Substitutions in an antibody Fv against the DNA polymerase III chi subunit

The target was the DNA polymerase III chi subunit from Marinimicrobium: MNRIDFYILPSDAPEARWHFVGRLADKAARLGHRVLIAVDNAEQAQALDEHLWAQPEDSFLPHRRLGDTDAPAAAVEITDSEQCGDHRDVLINLRTAVPSHFEQFERLAEVVIQAPEVLKTTREHFSFYKSRGYPVRHQQL

The starting Fv, numbered sequentially along each chain, was: VH: QVQLQQSRAELARPGASVKMSCKASGYTFTNYSLQWVKQRPGQALEWIGYILPSRGTTKNNQKFKDKATLTADKSSSTAYMQLSSLTSDDSAVYYCARESFFTSYWGQGTTLTVSS VL: DIVLTQSPAILSVTPGDSVSLSCRASQSVKEFLHWYQQRSHESPRLLITYADELASGIPSRFSGNGSGTDFTLNINSVETEDFGMYFCQQAEKEPLTFGGGTKLEIK

Modelled complex:
Amino acid sequence: MNRIDFYILPSDAPEARWHFVGRLADKAARLGHRVLIAVDNAEQAQALDEHLWAQPEDSFLPHRRLGDTDAPAAAVEITDSEQCGDHRDVLINLRTAVPSHFEQFERLAEVVIQAPEVLKTTREHFSFYKSRGYPVRHQQL
Amino acid sequence: QVQLQQSRAELARPGASVKMSCKASGYTFTNYSLQWVKQRPGQALEWIGYILPSRGTTKNNQKFKDKATLTADKSSSTAYMQLSSLTSDDSAVYYCARESFFTSYWGQGTTLTVSS
Amino acid sequence: DIVLTQSPAILSVTPGDSVSLSCRASQSVKEFLHWYQQRSHESPRLLITYADELASGIPSRFSGNGSGTDFTLNINSVETEDFGMYFCQQAEKEPLTFGGGTKLEIK
């Protein structure tokens, strides 16, 4: 685990969160990284997947659900569980809980929007990482 | 730059109601919750509650449930607090504040004096 | 409600002195403890978030530490603009509550 980043967005909208996640994942994938995006449940995984495919038609991010062997292999995968597959590089956490296996990743990103429920959970994540001495950085966007 | 411009000082009689305002500029009003805080001289600050303008939702400190009503007008980027059934204990400076993960911006305060 | 007790109530110091202000919570607030400064006739100004994170634009002579129930605000080499009231605030549990304050005054 080399670093944990908190990206503080100037929006309370879930769509702004997903848009930023897409840009972050795309940049990481283009730099040769494998990216796992973790969400709480299948409904969120579906919504995020649909959002990433519905981005402007000139913007293409190859991705699939973790464990979907019927889909082409992709650097970016979405999980709605604690399963990580063989990912060891970049984790983007959108779950309400701290990911139980986050330490195996080189990098972890937390993406914050100004909605009270997201602020509460991401503040708890920040406190958890800080209190345990992990290398936390933050950026106000 | 973020600014919260609060309404002018109020003088009121016991039993009346007043409505004070907090006008936001320098950011998108609907993107953040807006907090209200009471300060009486020589006493600790008291959290009144917040409003989330995008959803119109509020949350109040139970102590202020029947005292303070929080509203917002998205078109004017203005939050309001109405105080009812005024007593001398309501004489205070009232602040609005916009909080984010690592930042907090405060208005200049509105002084309310309740006297008979 | 979580009660925050600040001590001392008043600190009288000379510019250049270093001081520590205490805030004690009636139950654990983890790291969700913030510090505010309020100069005479001004609104509160955020100094420290999450016990030890310096707020944007705040001089490095301010620092915070602590966790759980016991917290400290440190001011290294007090400057004349530092005189005023200092409040702690907890954000672990609603209702959000504030300490009674410490007045920092010139000796």

All the structures and binding effects described here were predicted by computation, and none was measured.

The first variant combined heavy-chain Tyr32 to Phe, heavy-chain Phe101 to Glu and light-chain Glu31 to Ser. The tyrosine had rested on target Pro10 and Gln114, and the light-chain glutamate had hydrogen-bonded to target Ser127. Phe101, in CDR-H3, had sat among target Phe6, Ile8, Val112, Thr122, Arg123 and Phe126. By prediction, these changes left the Fv binding far less tightly, and the starting design remained the incumbent. No reliable complex emerged. A carboxylate in that largely hydrophobic pocket was the obvious suspect, though it was not tested alone.

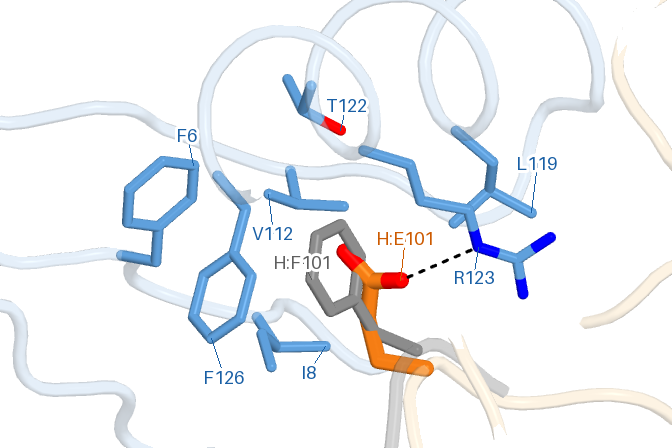
Heavy-chain Phe101 to Glu among target Phe6, Ile8, Val112 and Phe126, with the old side chain gray, the new one orange and target residues blue. Only one of the repeated predictions is pictured each time, with dashes for its possible hydrogen bonds; the description keeps to bonds found in a majority of the models.

Next came heavy-chain Phe101 to Trp, with light-chain Tyr50 to Ser and Asp52 to Tyr in CDR-L2. The phenylalanine had filled the pocket, Tyr50 had hydrogen-bonded to target Arg123 and lain against it and Phe126, and Asp52 had paired with target Lys130. Predicted affinity went sharply down. The tryptophan kept the pocket contacts, but the serine only grazed target Arg123 and the new tyrosine found no lasting partner. The salt bridge from heavy-chain Arg55 to target Glu117 also disappeared. New hydrogen bonds, including one from the tryptophan to the target Leu119 backbone, apparently could not compensate.

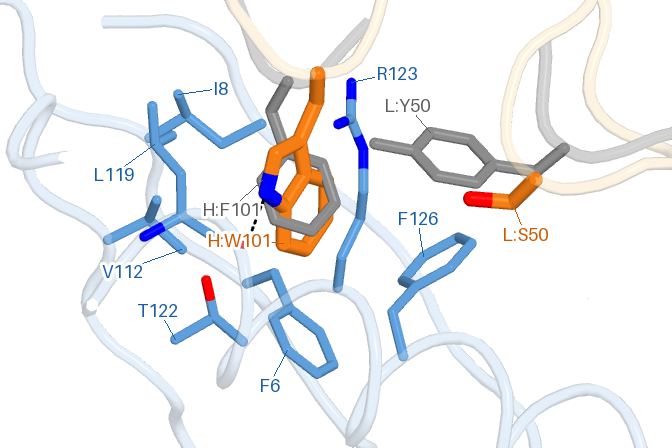
Heavy-chain Phe101 to Trp and light-chain Tyr50 to Ser, with target Leu119, Arg123, Phe126 and their neighbours.

The third variant changed heavy-chain Asn31 to Ser and Phe102 to Met. The asparagine, in CDR-H1, had touched target Pro10 and Ser11 and hydrogen-bonded to the proline's backbone, while the CDR-H3 phenylalanine had met target Ile8, Phe126 and His138. Modelled binding was enhanced, and this became the incumbent. The serine kept only target Ser11, and the methionine kept target Phe126 and His138. Nearby, heavy-chain Glu99 gained a salt bridge to target Arg123, and heavy-chain Phe101 reached target Leu119. CDR-H3 may have seated better, but neither substitution could be credited separately.

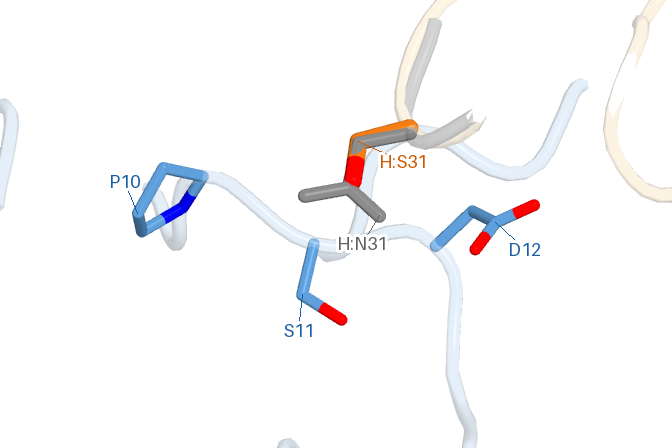
Heavy-chain Asn31 to Ser beside target Pro10, Ser11 and Asp12.

Heavy-chain Ser33 to Leu altered a CDR-H1 residue that had made no consistent contact with the target. The model suggested that it enhanced recognition, and it was carried forward. The leucine lay against target Pro116 and Leu119, while heavy-chain Leu52 traded target Pro116 for Asp12. The gain probably came from covering a nonpolar patch that serine was too small and polar to use.

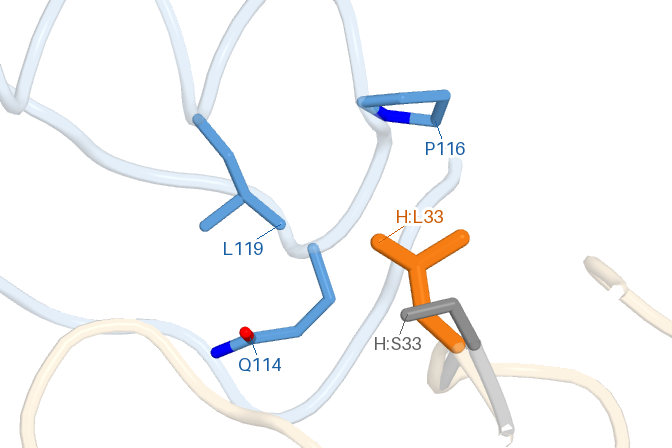
Heavy-chain Ser33 to Leu beside target Gln114, Pro116 and Leu119.

Heavy-chain Phe101 to Ile was then paired with heavy-chain Met102 to Tyr. Besides filling the pocket, Phe101 had made backbone hydrogen bonds to target Gln114 and Arg123, and the methionine had touched target Phe126 and His138. With this pair, predicted binding weakened greatly, and the incumbent stood. The Fv could not be placed with confidence. A shorter, branched isoleucine might fill the pocket poorly, although the tyrosine could also have contributed.

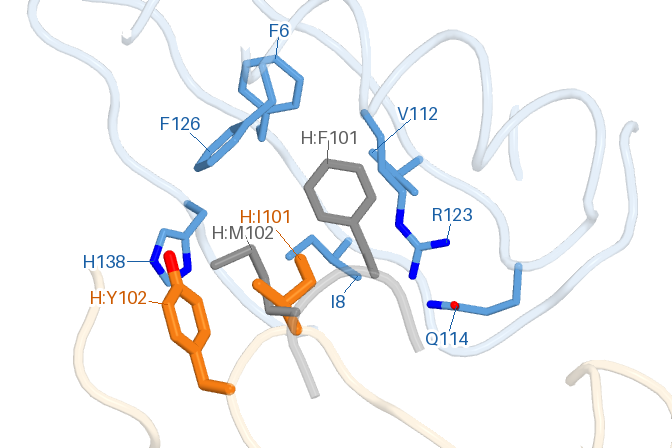
Heavy-chain Phe101 to Ile and Met102 to Tyr, laid onto the incumbent's pose near target Phe6, Ile8, Phe126 and His138.

Heavy-chain Ser100 to Gly removed the side chain from a CDR-H3 residue whose backbone had hydrogen-bonded to target Arg123. The substitution was computed to favor binding and joined the incumbent. Glycine kept that bond, while heavy-chain Phe101 lost its own backbone bond to the same arginine, so the contacts did not explain the gain. Perhaps glycine let the loop adopt its bound shape with less strain.

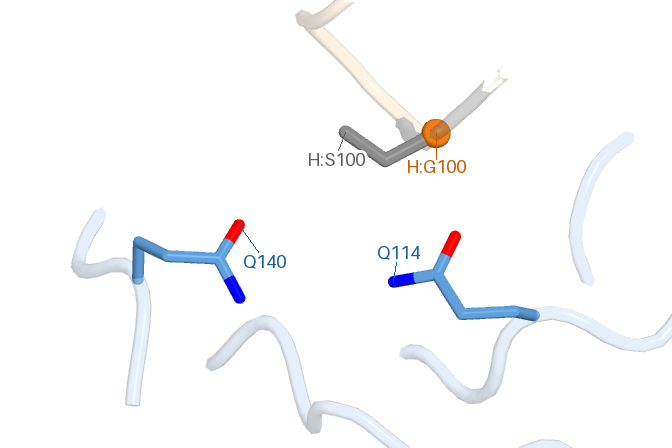
Heavy-chain Ser100 to Gly near target Gln114 and Gln140.

Light-chain Asp52 to Asn neutralized a residue that had formed a salt bridge with target Lys130. The Fv was expected to bind about as tightly as before, and the aspartate stayed. The asparagine hydrogen-bonded to the same lysine, suggesting that a neutral polar partner sufficed here, possibly because light-chain Glu53 supplied a negative charge next door.

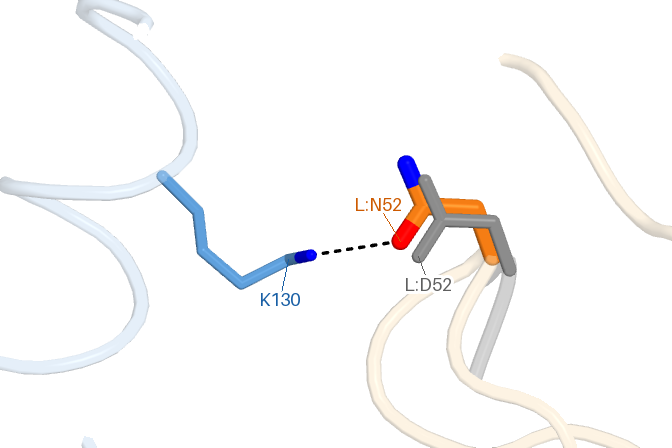
Light-chain Asp52 to Asn beside target Lys130.

The eighth variant took heavy-chain Leu33 to Asp and Gly100 to Val. The leucine had covered target Pro116, and the glycine's backbone had bonded to target Arg123. Computed affinity fell steeply, and neither change was kept. Without a trustworthy pose, two explanations remained open: aspartate put a charge against a nonpolar patch, and valine added branched bulk where the loop may have needed freedom.

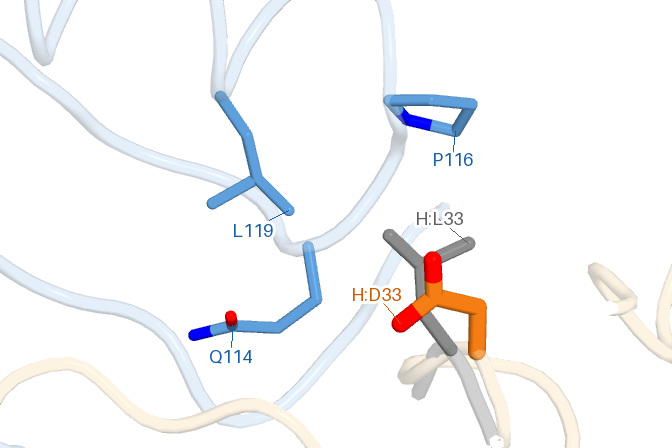
Heavy-chain Leu33 to Asp, superimposed on the incumbent's pose beside target Gln114, Pro116 and Leu119.

Heavy-chain Phe101 to Ser was examined on its own. The old residue had contacted the whole pocket, from target Phe6 and Ile8 on a strand to Arg123 and Phe126 on a helix, with a backbone bond to target Gln114. Predicted binding was greatly diminished, and the incumbent was unchanged. No dependable binding mode was found. This time the loss belonged to one position, most likely because a small hydroxyl side chain could not replace the ring's hydrophobic packing.

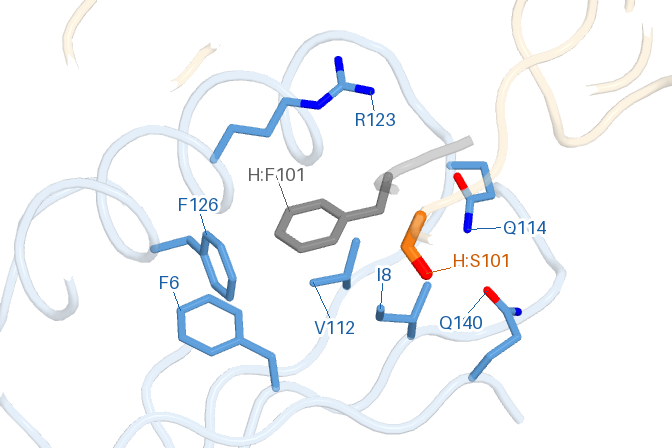
Heavy-chain Phe101 to Ser, laid onto the incumbent's pose among target Phe6, Ile8, Val112 and Phe126.

Another variant joined heavy-chain Phe101 to Asn with light-chain Phe32 to Pro. The first ring had occupied the pocket, and the second, in CDR-L1, had leaned on target Arg123 and Ser127. The model suggested that the pair severely hindered recognition, and both phenylalanines stayed. It offered no convincing complex to inspect. Asparagine was presumably too polar for the pocket, and proline may have both removed packing and distorted its loop.

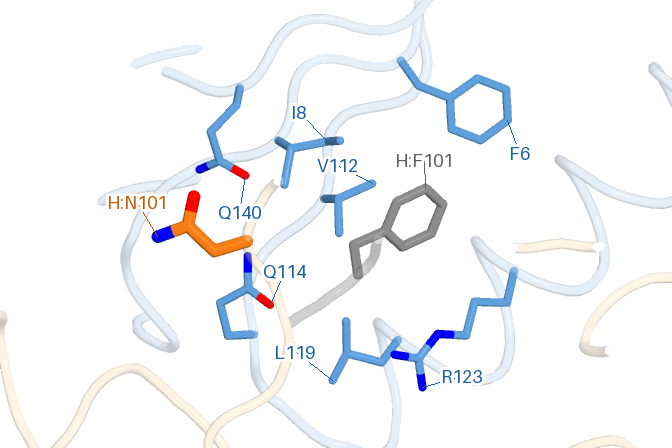
Heavy-chain Phe101 to Asn, superimposed on the incumbent's pose among target Phe6, Ile8, Val112 and Leu119.

Heavy-chain Met102 to Thr shortened a side chain that by then spanned target Ile8, Phe126 and His138. With threonine, modelled binding weakened, so methionine was retained. The new residue reached only target His138. Heavy-chain Phe101 also lost its backbone bond to target Gln114, and light-chain Glu53 came away from target Phe126. The position seemed to need a longer nonpolar side chain to cover the pocket's edge.

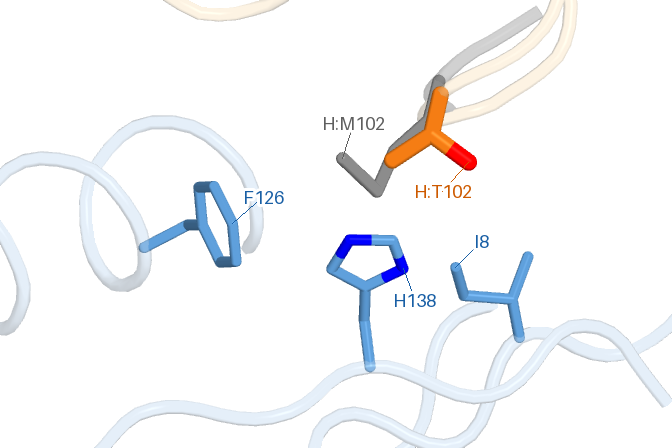
Heavy-chain Met102 to Thr beside target Ile8, Phe126 and His138.

Heavy-chain Phe101 to Trp then appeared alone, replacing the residue that filled the pocket and bonded through its backbone to target Gln114. It was predicted to disfavor binding strongly and was dropped. The tryptophan touched the same pocket residues, added a hydrogen bond to target Thr122, and made its backbone bond to target Arg123 in place of Gln114. Those contacts hardly accounted for so large a loss, but the bigger ring may have fitted only with strain.

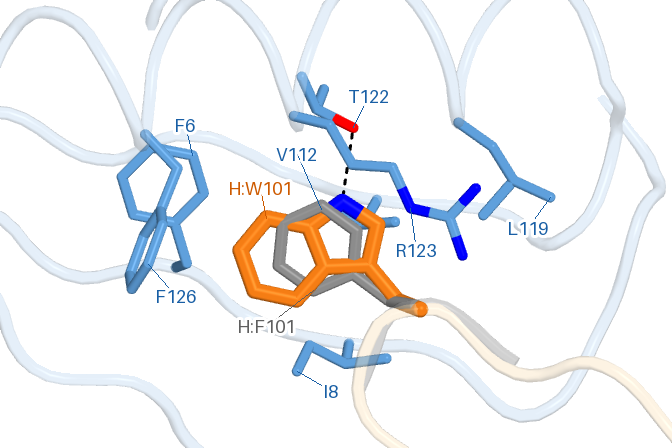
Heavy-chain Phe101 to Trp among target Phe6, Ile8, Thr122, Arg123 and Phe126.

The next variant combined heavy-chain Thr103 to Asp with light-chain Glu31 to Asp and Ala91 to Phe. Of the old residues, only the glutamate had held a steady contact, its hydrogen bond to target Ser127. These changes were expected to leave the Fv binding more tightly, and all three entered the incumbent. Light-chain Asp31 kept that bond and also packed against the serine, light-chain Phe91 in CDR-L3 met target Arg123, and heavy-chain Asp103 only brushed target Gln140. Light-chain Glu53 lost a hydrogen bond to target His138. Added packing along the target helix plausibly explained the gain, though the individual contributions were unresolved.

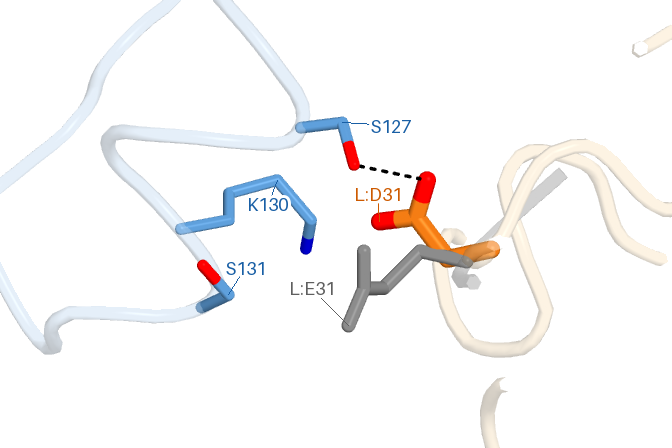
Light-chain Glu31 to Asp near target Ser127, Lys130 and Ser131.

Heavy-chain Thr30 to His was tried with light-chain Asp31 to Tyr. The threonine had scarcely reached target Asp12, while the aspartate had touched and hydrogen-bonded to target Ser127. Predicted affinity was essentially flat, and the incumbent stayed. The histidine remained marginal, and the tyrosine gave up the hydrogen bond to lie across target Ser127, Lys130 and Ser131. Heavy-chain Ser31 gained a hydrogen bond and packing with target Asp12, while light-chain Glu53 lost its packing against target Lys130. The gains and losses may simply have cancelled.

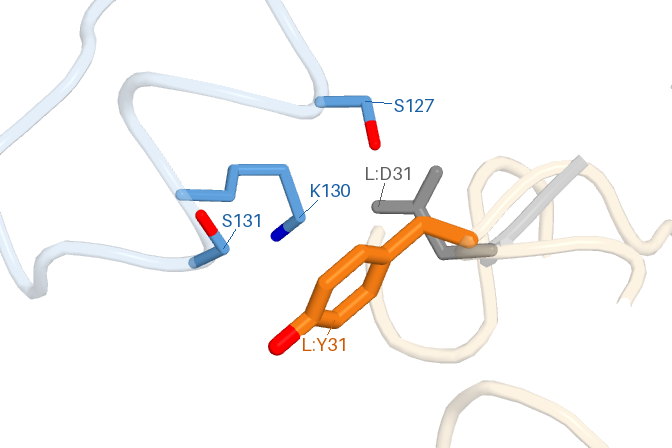
Light-chain Asp31 to Tyr near target Ser127, Lys130 and Ser131.

The best design overall was therefore the thirteenth variant, which had acquired heavy-chain Ser31, Leu33, Gly100, Met102 and Asp103 and light-chain Asp31 and Phe91. It had a confidently modelled interface and was predicted to bind far better than the start. Its sequence was: VH: QVQLQQSRAELARPGASVKMSCKASGYTFTSYLLQWVKQRPGQALEWIGYILPSRGTTKNNQKFKDKATLTADKSSSTAYMQLSSLTSDDSAVYYCAREGFMDSYWGQGTTLTVSS VL: DIVLTQSPAILSVTPGDSVSLSCRASQSVKDFLHWYQQRSHESPRLLITYADELASGIPSRFSGNGSGTDFTLNINSVETEDFGMYFCQQFEKEPLTFGGGTKLEIK

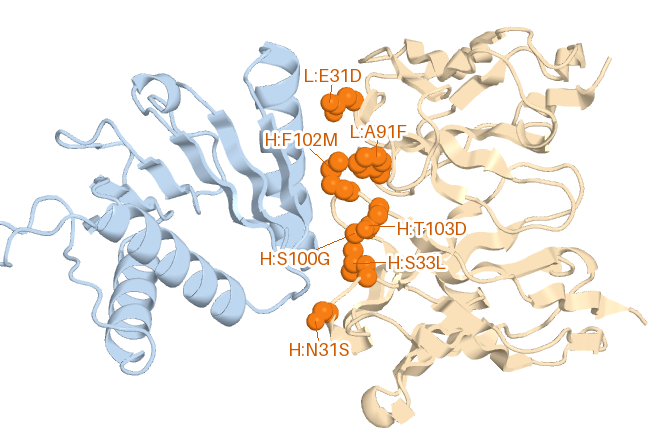
The whole final complex, with the target pale blue, the Fv pale orange and the side chains that differ from the start as orange spheres.

Above all, the predictions favored phenylalanine at heavy-chain 101, in the pocket formed by target Phe6, Ile8, Val112, Leu119, Thr122, Arg123 and Phe126. Around it they favored glycine at heavy-chain 100, a long nonpolar residue such as methionine at heavy-chain 102, and leucine at heavy-chain 33 over target Pro116. In the preferred arrangement, the aromatic light-chain Phe32, Tyr50 and Phe91 lay against target Arg123, whose charge was met by heavy-chain Glu99. Farther out, heavy-chain Arg55 paired with target Glu117, and light-chain Asp52 and Glu53 with target Lys130, with some latitude at light-chain 31 and 52. The predictions argued against either a small polar residue or the larger tryptophan at heavy-chain 101, and against threonine at heavy-chain 102. Less certainly, because these changes came only in combinations, they also discouraged an acid at heavy-chain 33, valine at heavy-chain 100 and removal of the rings at light-chain 32 and 50.